The target is a DUF4062 domain-containing protein from Paenibacillaceae, and the sequence used here may represent a single domain.

Target sequence: MRKKLQVFICSTYIDLIEERHAAVEAILRAGHIPTGTELFFNEVSLEFSKRWIDESDVFILLLGGLYGNMLPDDSKSYTQWKFEYAGEVGKPRFAFVVTDEALRRKPYDFVTIESYQRLQEFKQSVMETIPTYYADDERHIKLIIRDQMPAYQRREDLHGWFSGKEVPDVQKLLEENARLKAELEKLQRGNN

Starting binder, a helical miniprotein of 90 residues: MSEFGRELDEVLKRHFPDYPRFRRLAIGQVQVLAVQLPTFDEEFRDFVRDQVLELLSDFGPPDATDEQVREAVDELFEIQDRVLEEMLNQ

In silico complex, binder last:
């Protein structure tokens, strides 16, 4: 029985388009499910991100030249908040740090003085906390994801997704559980 | 949930009303990939969509046929195409 893992990709967007493409491709070719926060006009919210991180099995962080948009209270970026939340809820995490050389090859200068200190402090915190890999180009991202995913797939504490055709009773139970959770949330909101 | 996400869920509720977990997976896949599709070449876009369809067929409701899942997913891709076209024409 072969499970597929839901893999949340966390990154800033404009500075990491190629790196996100590489991660998406590598996860798909490894037989897994890429997910993540996208820049839709009205889609980015903490509540939406929490649901997707909660449902993920593995969390991948891509760090480049941008610290990211700040929370309303200016304490940290949305990117850093998602990273810390994934740790809080016990998700296995690993990261890519795009090298300075790779950043210099991009068509725009993404590093700004105003965000530089926060970004460097965040990068240092990530490298001290979780497995972190330097990425000089998109090929390195693809190789590392390919090499790492089998170990995560073998972890028994990561539930993932199983084929509904192979385990129909489990699929039905998971759907009923999701239905009951949604109904409980409605009742809790209605009682408040 | 966005208007895009709500429109996807209305399609999925018609096809799979009793499978909210599957519907969230399907919505997520269509939404996550939508903003990236304009930057994909045609071959990679087709690869990504084929993989999404295969994934959703594999994890679809146990009482749904592959054809029923394909029909629903094709409707989702039609919505995605419309949203992408609107984005590109801005």
């Amino acid at each position: 029985m072969r499970k597929k893992l839901q893999v949340f990709i966390c990154s800033t967007y404009i500075d990491l388009i190629e790196e996100r493409h590489a991660a998406v491709e590598a996860i798909l070719r490894a037989g897994h499910i890429p997910t993540g926060t996208e820049l839709f006009f009205n889609e980015v919210s903490l509540e939406f991100s929490k649901r997707w991180i909660d449902e993920s099995d593995v969390f991948i962080l891509l760090l480049g030249g941008l610290y990211g948009n700040m929370l309303p209270d200016d304490s940290k970026s949305y990117t850093q908040w998602k990273f810390e939340y994934a740790g809080e809820v016990g998700k296995p995490r690993f990261a890519f740090v795009v090298t300075d050389e790779a950043l210099r090859r991009k068509p725009y200068d993404f590093v700004t003085i105003e965000s530089y200190q926060r970004l460097q402090e965040f990068k240092q915190s990530v490298m001290e906390t979780i497995p972190t890999y330097y990425a000089d180009d998109e090929r390195h991202i693809k190789l590392i994801i390919r090499d790492q995913m089998p170990a995560y797939q073998r972890r028994e504490d990561l539930h993932g997704w199983f084929s509904g055709k192979e385990v129909p009773d489990v699929q039905k139970l998971l759907e009923e559980n999701a239905r009951l959770k949604a109904e409980l949330e409605k009742l809790q909101r209605g009682n408040n | 949930m966005s208007e895009f996400g709500r429109e996807l869920d209305e399609v999925l509720k018609r096809h799979f009303p009793d499978y909210p977990r599957f519907r969230r997976l399907a919505i997520g896949q269509v939404q996550v990939l939508a903003v990236q599709l304009p930057t994909f070449d045609e071959e990679f876009r087709d690869f990504v969509r084929d993989q999404v369809l295969e994934l959703l067929s594999d994890f679809g409701p146990p009482d749904a046929t592959d054809e029923q899942v394909r029909e629903a997913v094709d409707e989702l891709f039609e919505i995605q195409d419309r949203v992408l076209e609107e984005m590109l024409n801005q």

The site spans helices, strands and loops of the target. It offers nonpolar side chains, including L28, I33, F40, F48, W52 and W161, among charged ones such as K4, E25, R51 and E55. All structures and outcomes below are computed rather than measured, so each effect on binding is a prediction. Each candidate is built from the best design so far, called the reference, and compared with it.

## Candidate 1: F4M

With F4M, the predicted association of the binder with the target seems to hold. In helix 1 of the binder, F4 rests against target F40, whereas methionine finds no lasting partner. This aromatic contact appears dispensable in the starting design, which remains the reference.

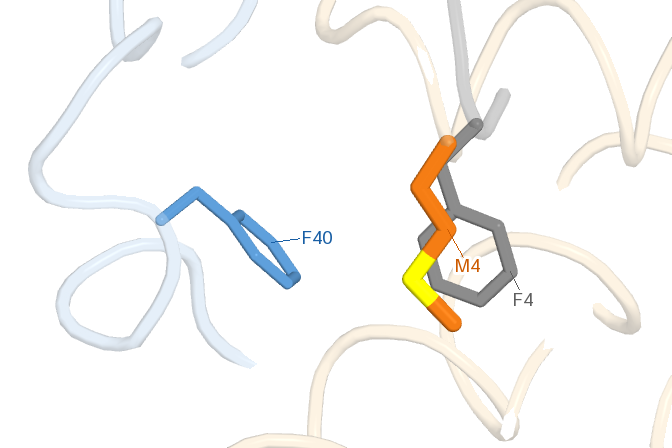
F4M is shown beside target F40, with the old side chain gray, the new one orange and the target residue blue. Only one of the repeated predictions is pictured each time, with dashes for its possible hydrogen bonds; the text goes by what most predictions agree on, which may be fewer bonds.

## Candidate 2: S2K+P62Y

The S2K+P62Y variant is set against the reference, and its computed binding is about the same. Both mutations lie in binder loops. Lysine gives up the contact of S2 with target E43, including a backbone hydrogen bond. Tyrosine keeps proline's contact with target P168 and exchanges Q171 and K172 for K165. The rearrangement brings no net benefit, and neither mutation is kept.

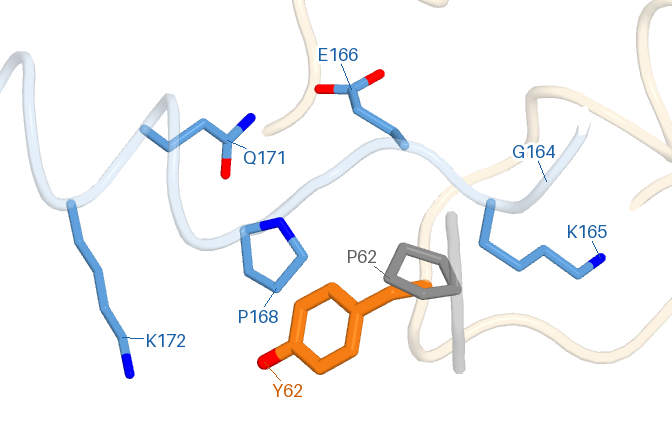
P62Y is shown with target K165, E166, P168, Q171 and K172.

## Candidate 3: R21F

R21F, when placed in the reference, shifts predicted binding unfavorably. In binder helix 2, R21 lies against target W161, L174, E175 and A178. Phenylalanine retains all but A178, while binder P62 parts from target P168 and K172. A rigid ring may fit here less well than a long, flexible side chain whose positive charge complements target E175. Arginine stays.

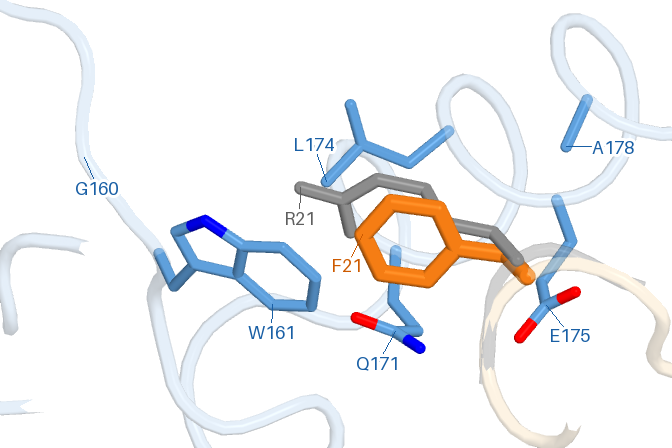
R21F is shown with target W161, L174, E175 and A178.

## Candidate 4: R21H+F59H

For variant R21H+F59H, predicted affinity is greatly decreased relative to the reference. Besides replacing R21, it alters F59 in binder helix 3, which nestles among target K4, W161, F162 and S163. The new complex cannot be modeled reliably, so its contacts are unknown. Smaller, polar rings may cover the surface around target W161 poorly, but neither mutation can be blamed individually. Both are discarded.

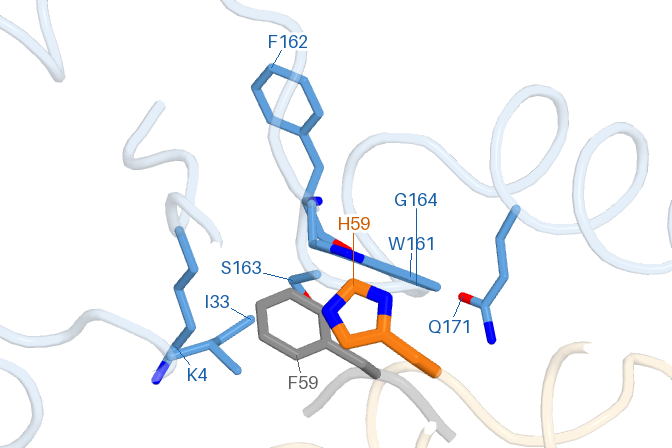
F59H is shown with target K4, I33, W161, F162 and S163.

## Candidate 5: R21W+T39D

The R21W+T39D variant's affinity is estimated to be far lower than that of the reference. Binder T39, at the far end of helix 2 from R21, originally touches target I17 and hydrogen-bonds to H21. Again, no dependable bound arrangement emerges. The bulk of tryptophan or the charge of aspartate could be responsible, and this candidate alone cannot distinguish them. The reference is unchanged.

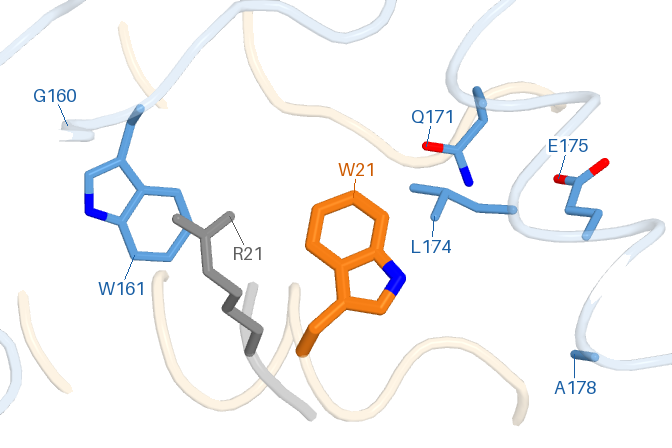
R21W is shown with target W161, L174, E175 and A178.

## Candidate 6: F44Y

With F44Y, the modeled association seems to deteriorate. F44, in binder helix 3, lies against target E25, and tyrosine preserves that contact while adding a hydrogen bond. Elsewhere, binder Q36 reaches target V24, but binder V48 loses target L28. A new hydrogen bond must repay the cost of removing water from its partners, and this one may fail to offset both that cost and the lost packing. Phenylalanine is retained.

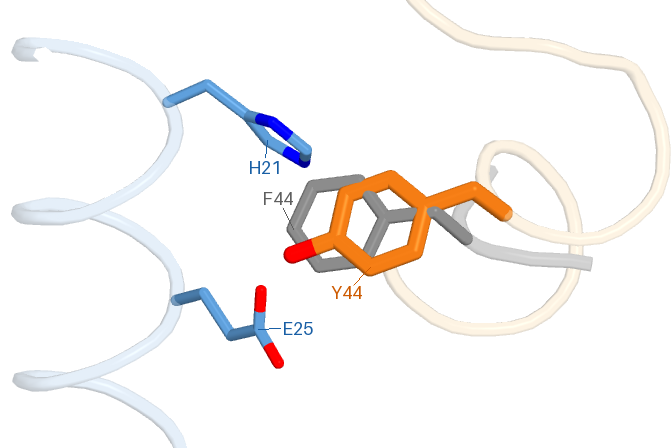
F44Y is shown with target H21 and E25.

## Candidate 7: T39D

Set against the reference, T39D is essentially indistinguishable in predicted binding and is not adopted. Aspartate still touches target I17 but lacks threonine's hydrogen bond to target H21, which therefore seems to matter little. This result also points to R21W as the likely cause of the loss in candidate 5, although the two mutations could interact.

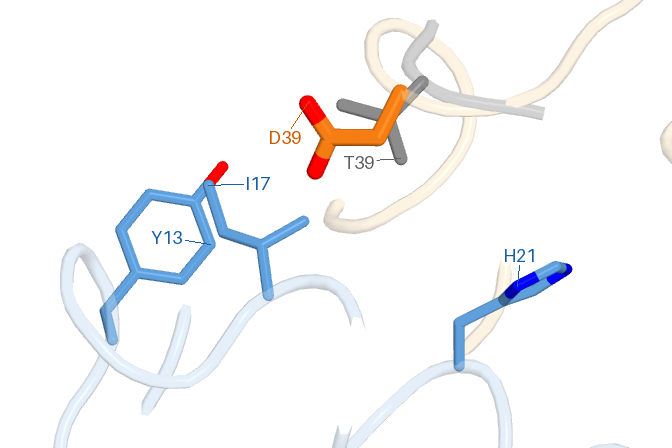
T39D is shown with target Y13, I17 and H21.

## Candidate 8: F22M

Placing F22M in the reference shifts computed binding favorably. In binder helix 2, F22 makes a backbone hydrogen bond to target E175, whereas methionine only grazes target W161. Along the same helix, L25 gains target Q6, V32 gains target V24, and R24 approaches the similarly charged target R51. Other contacts lapse, including the hydrogen bond from binder Q29 to the backbone of target P34.

Methionine's own contact hardly explains the gain, though its flexibility may let the helix settle differently. F22M is carried forward into the reference.

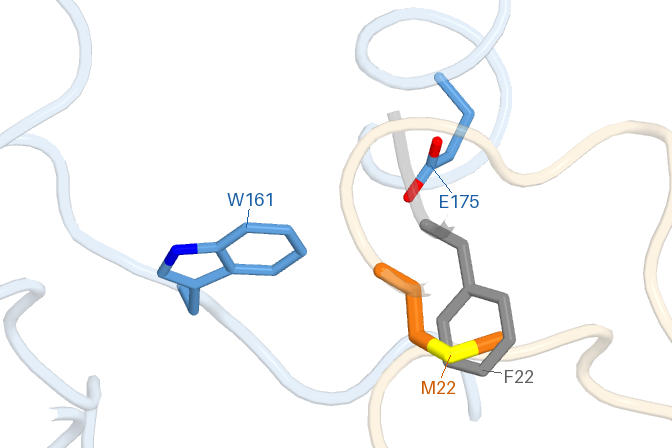
F22M is shown with target W161 and E175.

## Candidate 9: Q51K

Variant Q51K has increased predicted affinity relative to the reference. In binder helix 3, glutamine already leans on target L28. Lysine maintains this packing and adds a hydrogen bond to the L28 backbone, while binder Q36 loses one to the backbone of target H21. Lysine plausibly suits the position because its hydrocarbon stem can lie along leucine while its amino group reaches a carbonyl oxygen. Q51K joins F22M in the reference.

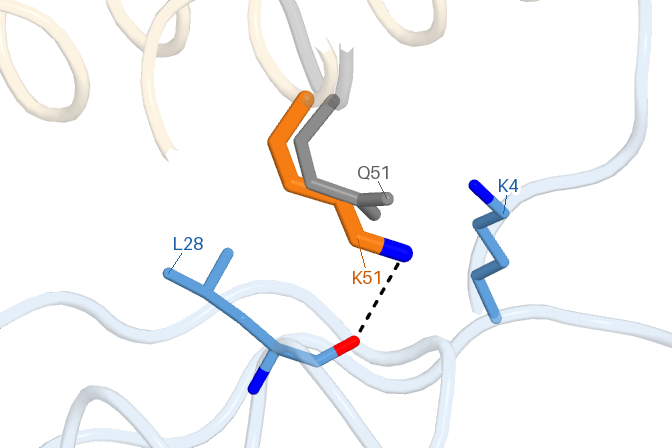
Q51K is shown with target K4 and L28.

## Candidate 10: R24Q+L25F

The affinity of R24Q+L25F is estimated to be far below that of the reference. Both positions lie in binder helix 2. Glutamine stays against target R51 and W52 and relieves the like-charge pairing with R51, but forfeits arginine's salt bridge to target E55. Phenylalanine keeps leucine's contacts with target Q6 and W161 while losing I33 and W52. The salt bridge from binder E54 to target K4 also disappears.

Lost charge pairing and a poorer fit may both contribute, but their shares cannot be separated. Neither mutation is kept.

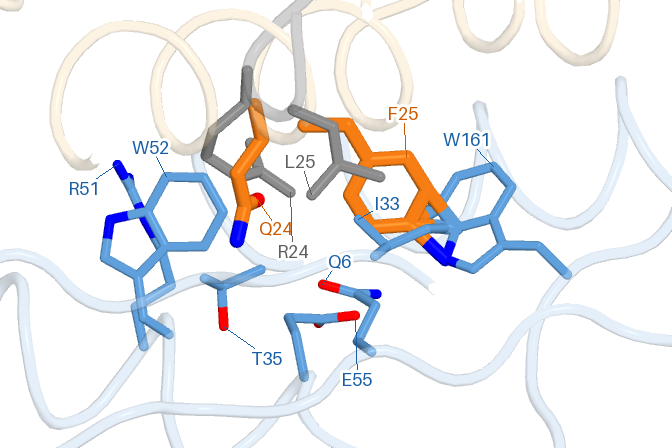
R24Q+L25F is shown with target Q6, I33, R51, W52, E55 and W161.

## Candidate 11: L33I+Q80M

With L33I+Q80M, the predicted association seems to improve greatly. Neither binder position, 33 in helix 2 or 80 in helix 4, holds a persistent contact with the target before or after mutation. The changes appear elsewhere: binder M1 meets target F48, binder S2 hydrogen-bonds to target E38, and binder R24 trades packing against target W52 for a backbone hydrogen bond. Binder Q36 loses a hydrogen bond to target H21.

The effect is presumably indirect, perhaps through the binder's internal packing, and cannot be assigned to either mutation alone. Both enter the reference.

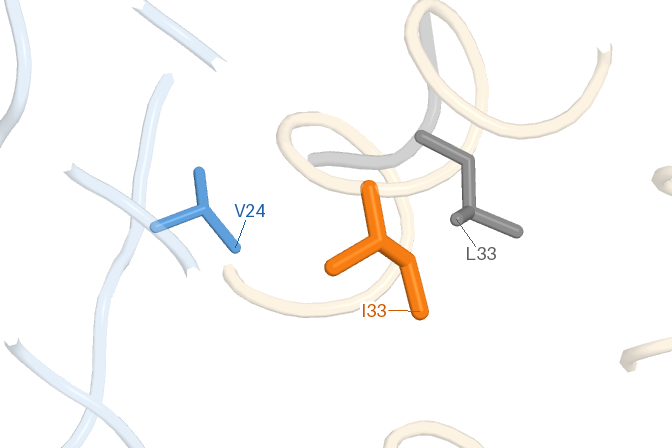
L33I is shown near target V24, with the old binder superimposed on the new pose.

## Candidate 12: Y19W

When Y19W is compared with the reference, its computed binding proves much the same. Binder Y19 occupies a loop and has no stable target partner, whereas tryptophan reaches target Q171, K172 and E175. Covering these flexible, polar side chains with a large ring may yield little energy, despite the added contact. Tyrosine stays.

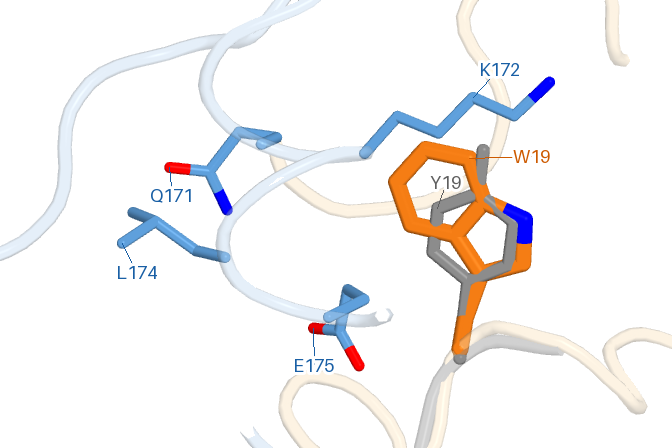
Y19W is shown with target Q171, K172, L174 and E175.

## Candidate 13: M1Q

M1Q, introduced into the reference, shifts modeled binding unfavorably. The binder's N-terminal methionine lies against target F48, but glutamine settles on no target residue. Binder R24 and I27 lose interactions with target W52, and binder G28 loses its backbone hydrogen bond to target G36. A nonpolar side chain on the F48 ring may thus help seat helix 2 as well. Methionine is retained.

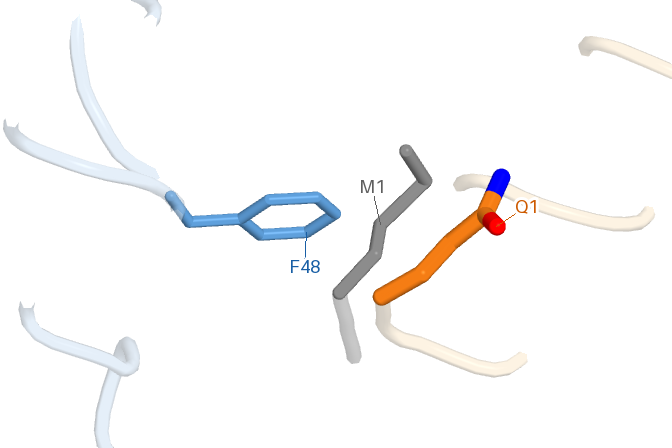
M1Q is shown with target F48.

## Candidate 14: Y19W+K51F

For Y19W+K51F, expected affinity is sharply decreased relative to the reference. Binder W19 touches target E175, and F51 extends lysine's packing from target L28 to I33. However, the contacts gained in candidate 11 with target F48, E38 and W52 all vanish. Because Y19W alone changes little, K51F is the likelier cause, perhaps because its ring nudges the binder away from those distant partners. The pair is discarded.

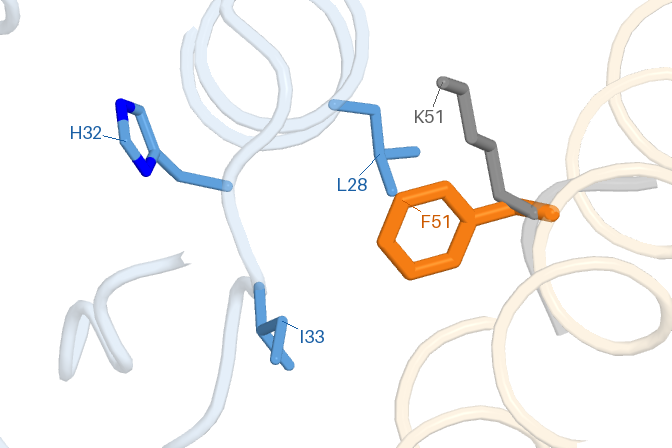
K51F is shown with target L28, H32 and I33.

## Candidate 15: Q31F

The Q31F variant's affinity is estimated to be much lower than that of the reference. In the middle of binder helix 2, Q31 hydrogen-bonds to the backbone of target G36 and fits against T37, E38 and W52. Phenylalanine sustains none of these contacts, and the binder adopts a different pose. Its ring cannot replace the amide's hydrogen bond and is probably too bulky for the space. Glutamine stays.

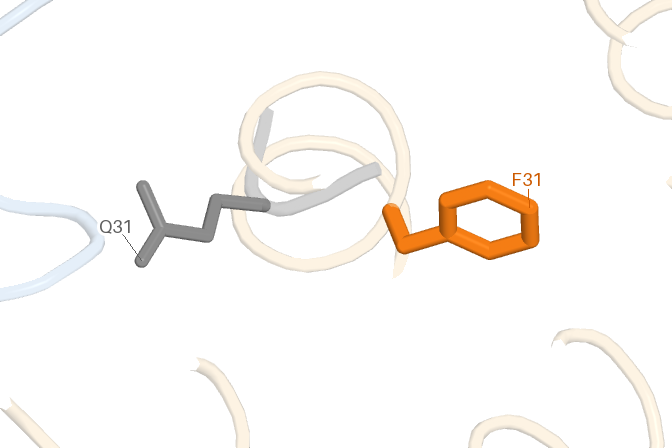
Q31F is shown with the old binder superimposed on the new pose and no target residue near enough to draw.

## The resulting design

The best design is candidate 11, which carries F22M+L33I+Q51K+Q80M and is predicted to bind far better than the starting binder, through a confidently modeled interface.

Final sequence: MSEFGRELDEVLKRHFPDYPRMRRLAIGQVQVIAVQLPTFDEEFRDFVRDKVLELLSDFGPPDATDEQVREAVDELFEIMDRVLEEMLNQ

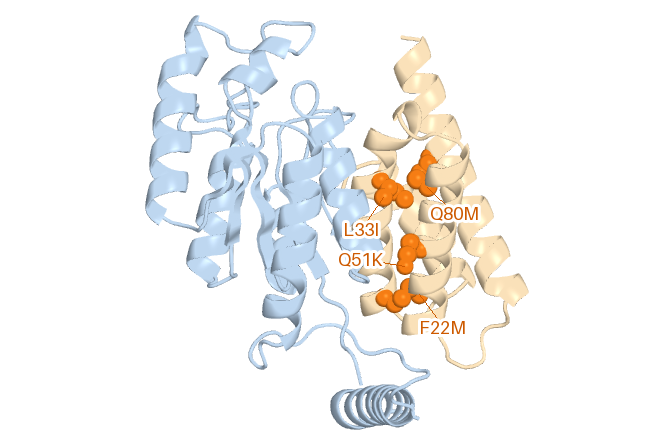
The whole final complex is shown with the target pale blue, the binder pale orange and the mutated side chains as orange spheres.

The predictions favor a binder that lays helix 2 across the site with mixed chemistry: a long, flexible R21 against target W161, and the amide of Q31 bonded to the backbone of target G36. They also favor keeping a positive R24 near target E55 together with an aliphatic L25 against target I33 and W161, although these are tested only as a pair. Binder V32 and V35, and V83, L84 and M87 near target F40, supply further nonpolar packing whose importance is untested.

Around this helix, the models prefer a nonpolar M1 on target F48, phenylalanine over tyrosine at binder position 44, and a slender lysine at 51 beside target L28. Binder F59 covers target I33, W161 and F162, and is prudently retained. Binder M22 and the I33 and M80 pair are favored despite little or no direct contact, so positions behind the interface deserve attention. The changes to avoid are aromatic rings at binder positions 21, 31 and probably 51, and a polar replacement for M1. An added contact is no assurance of better predicted binding, particularly when it displaces others.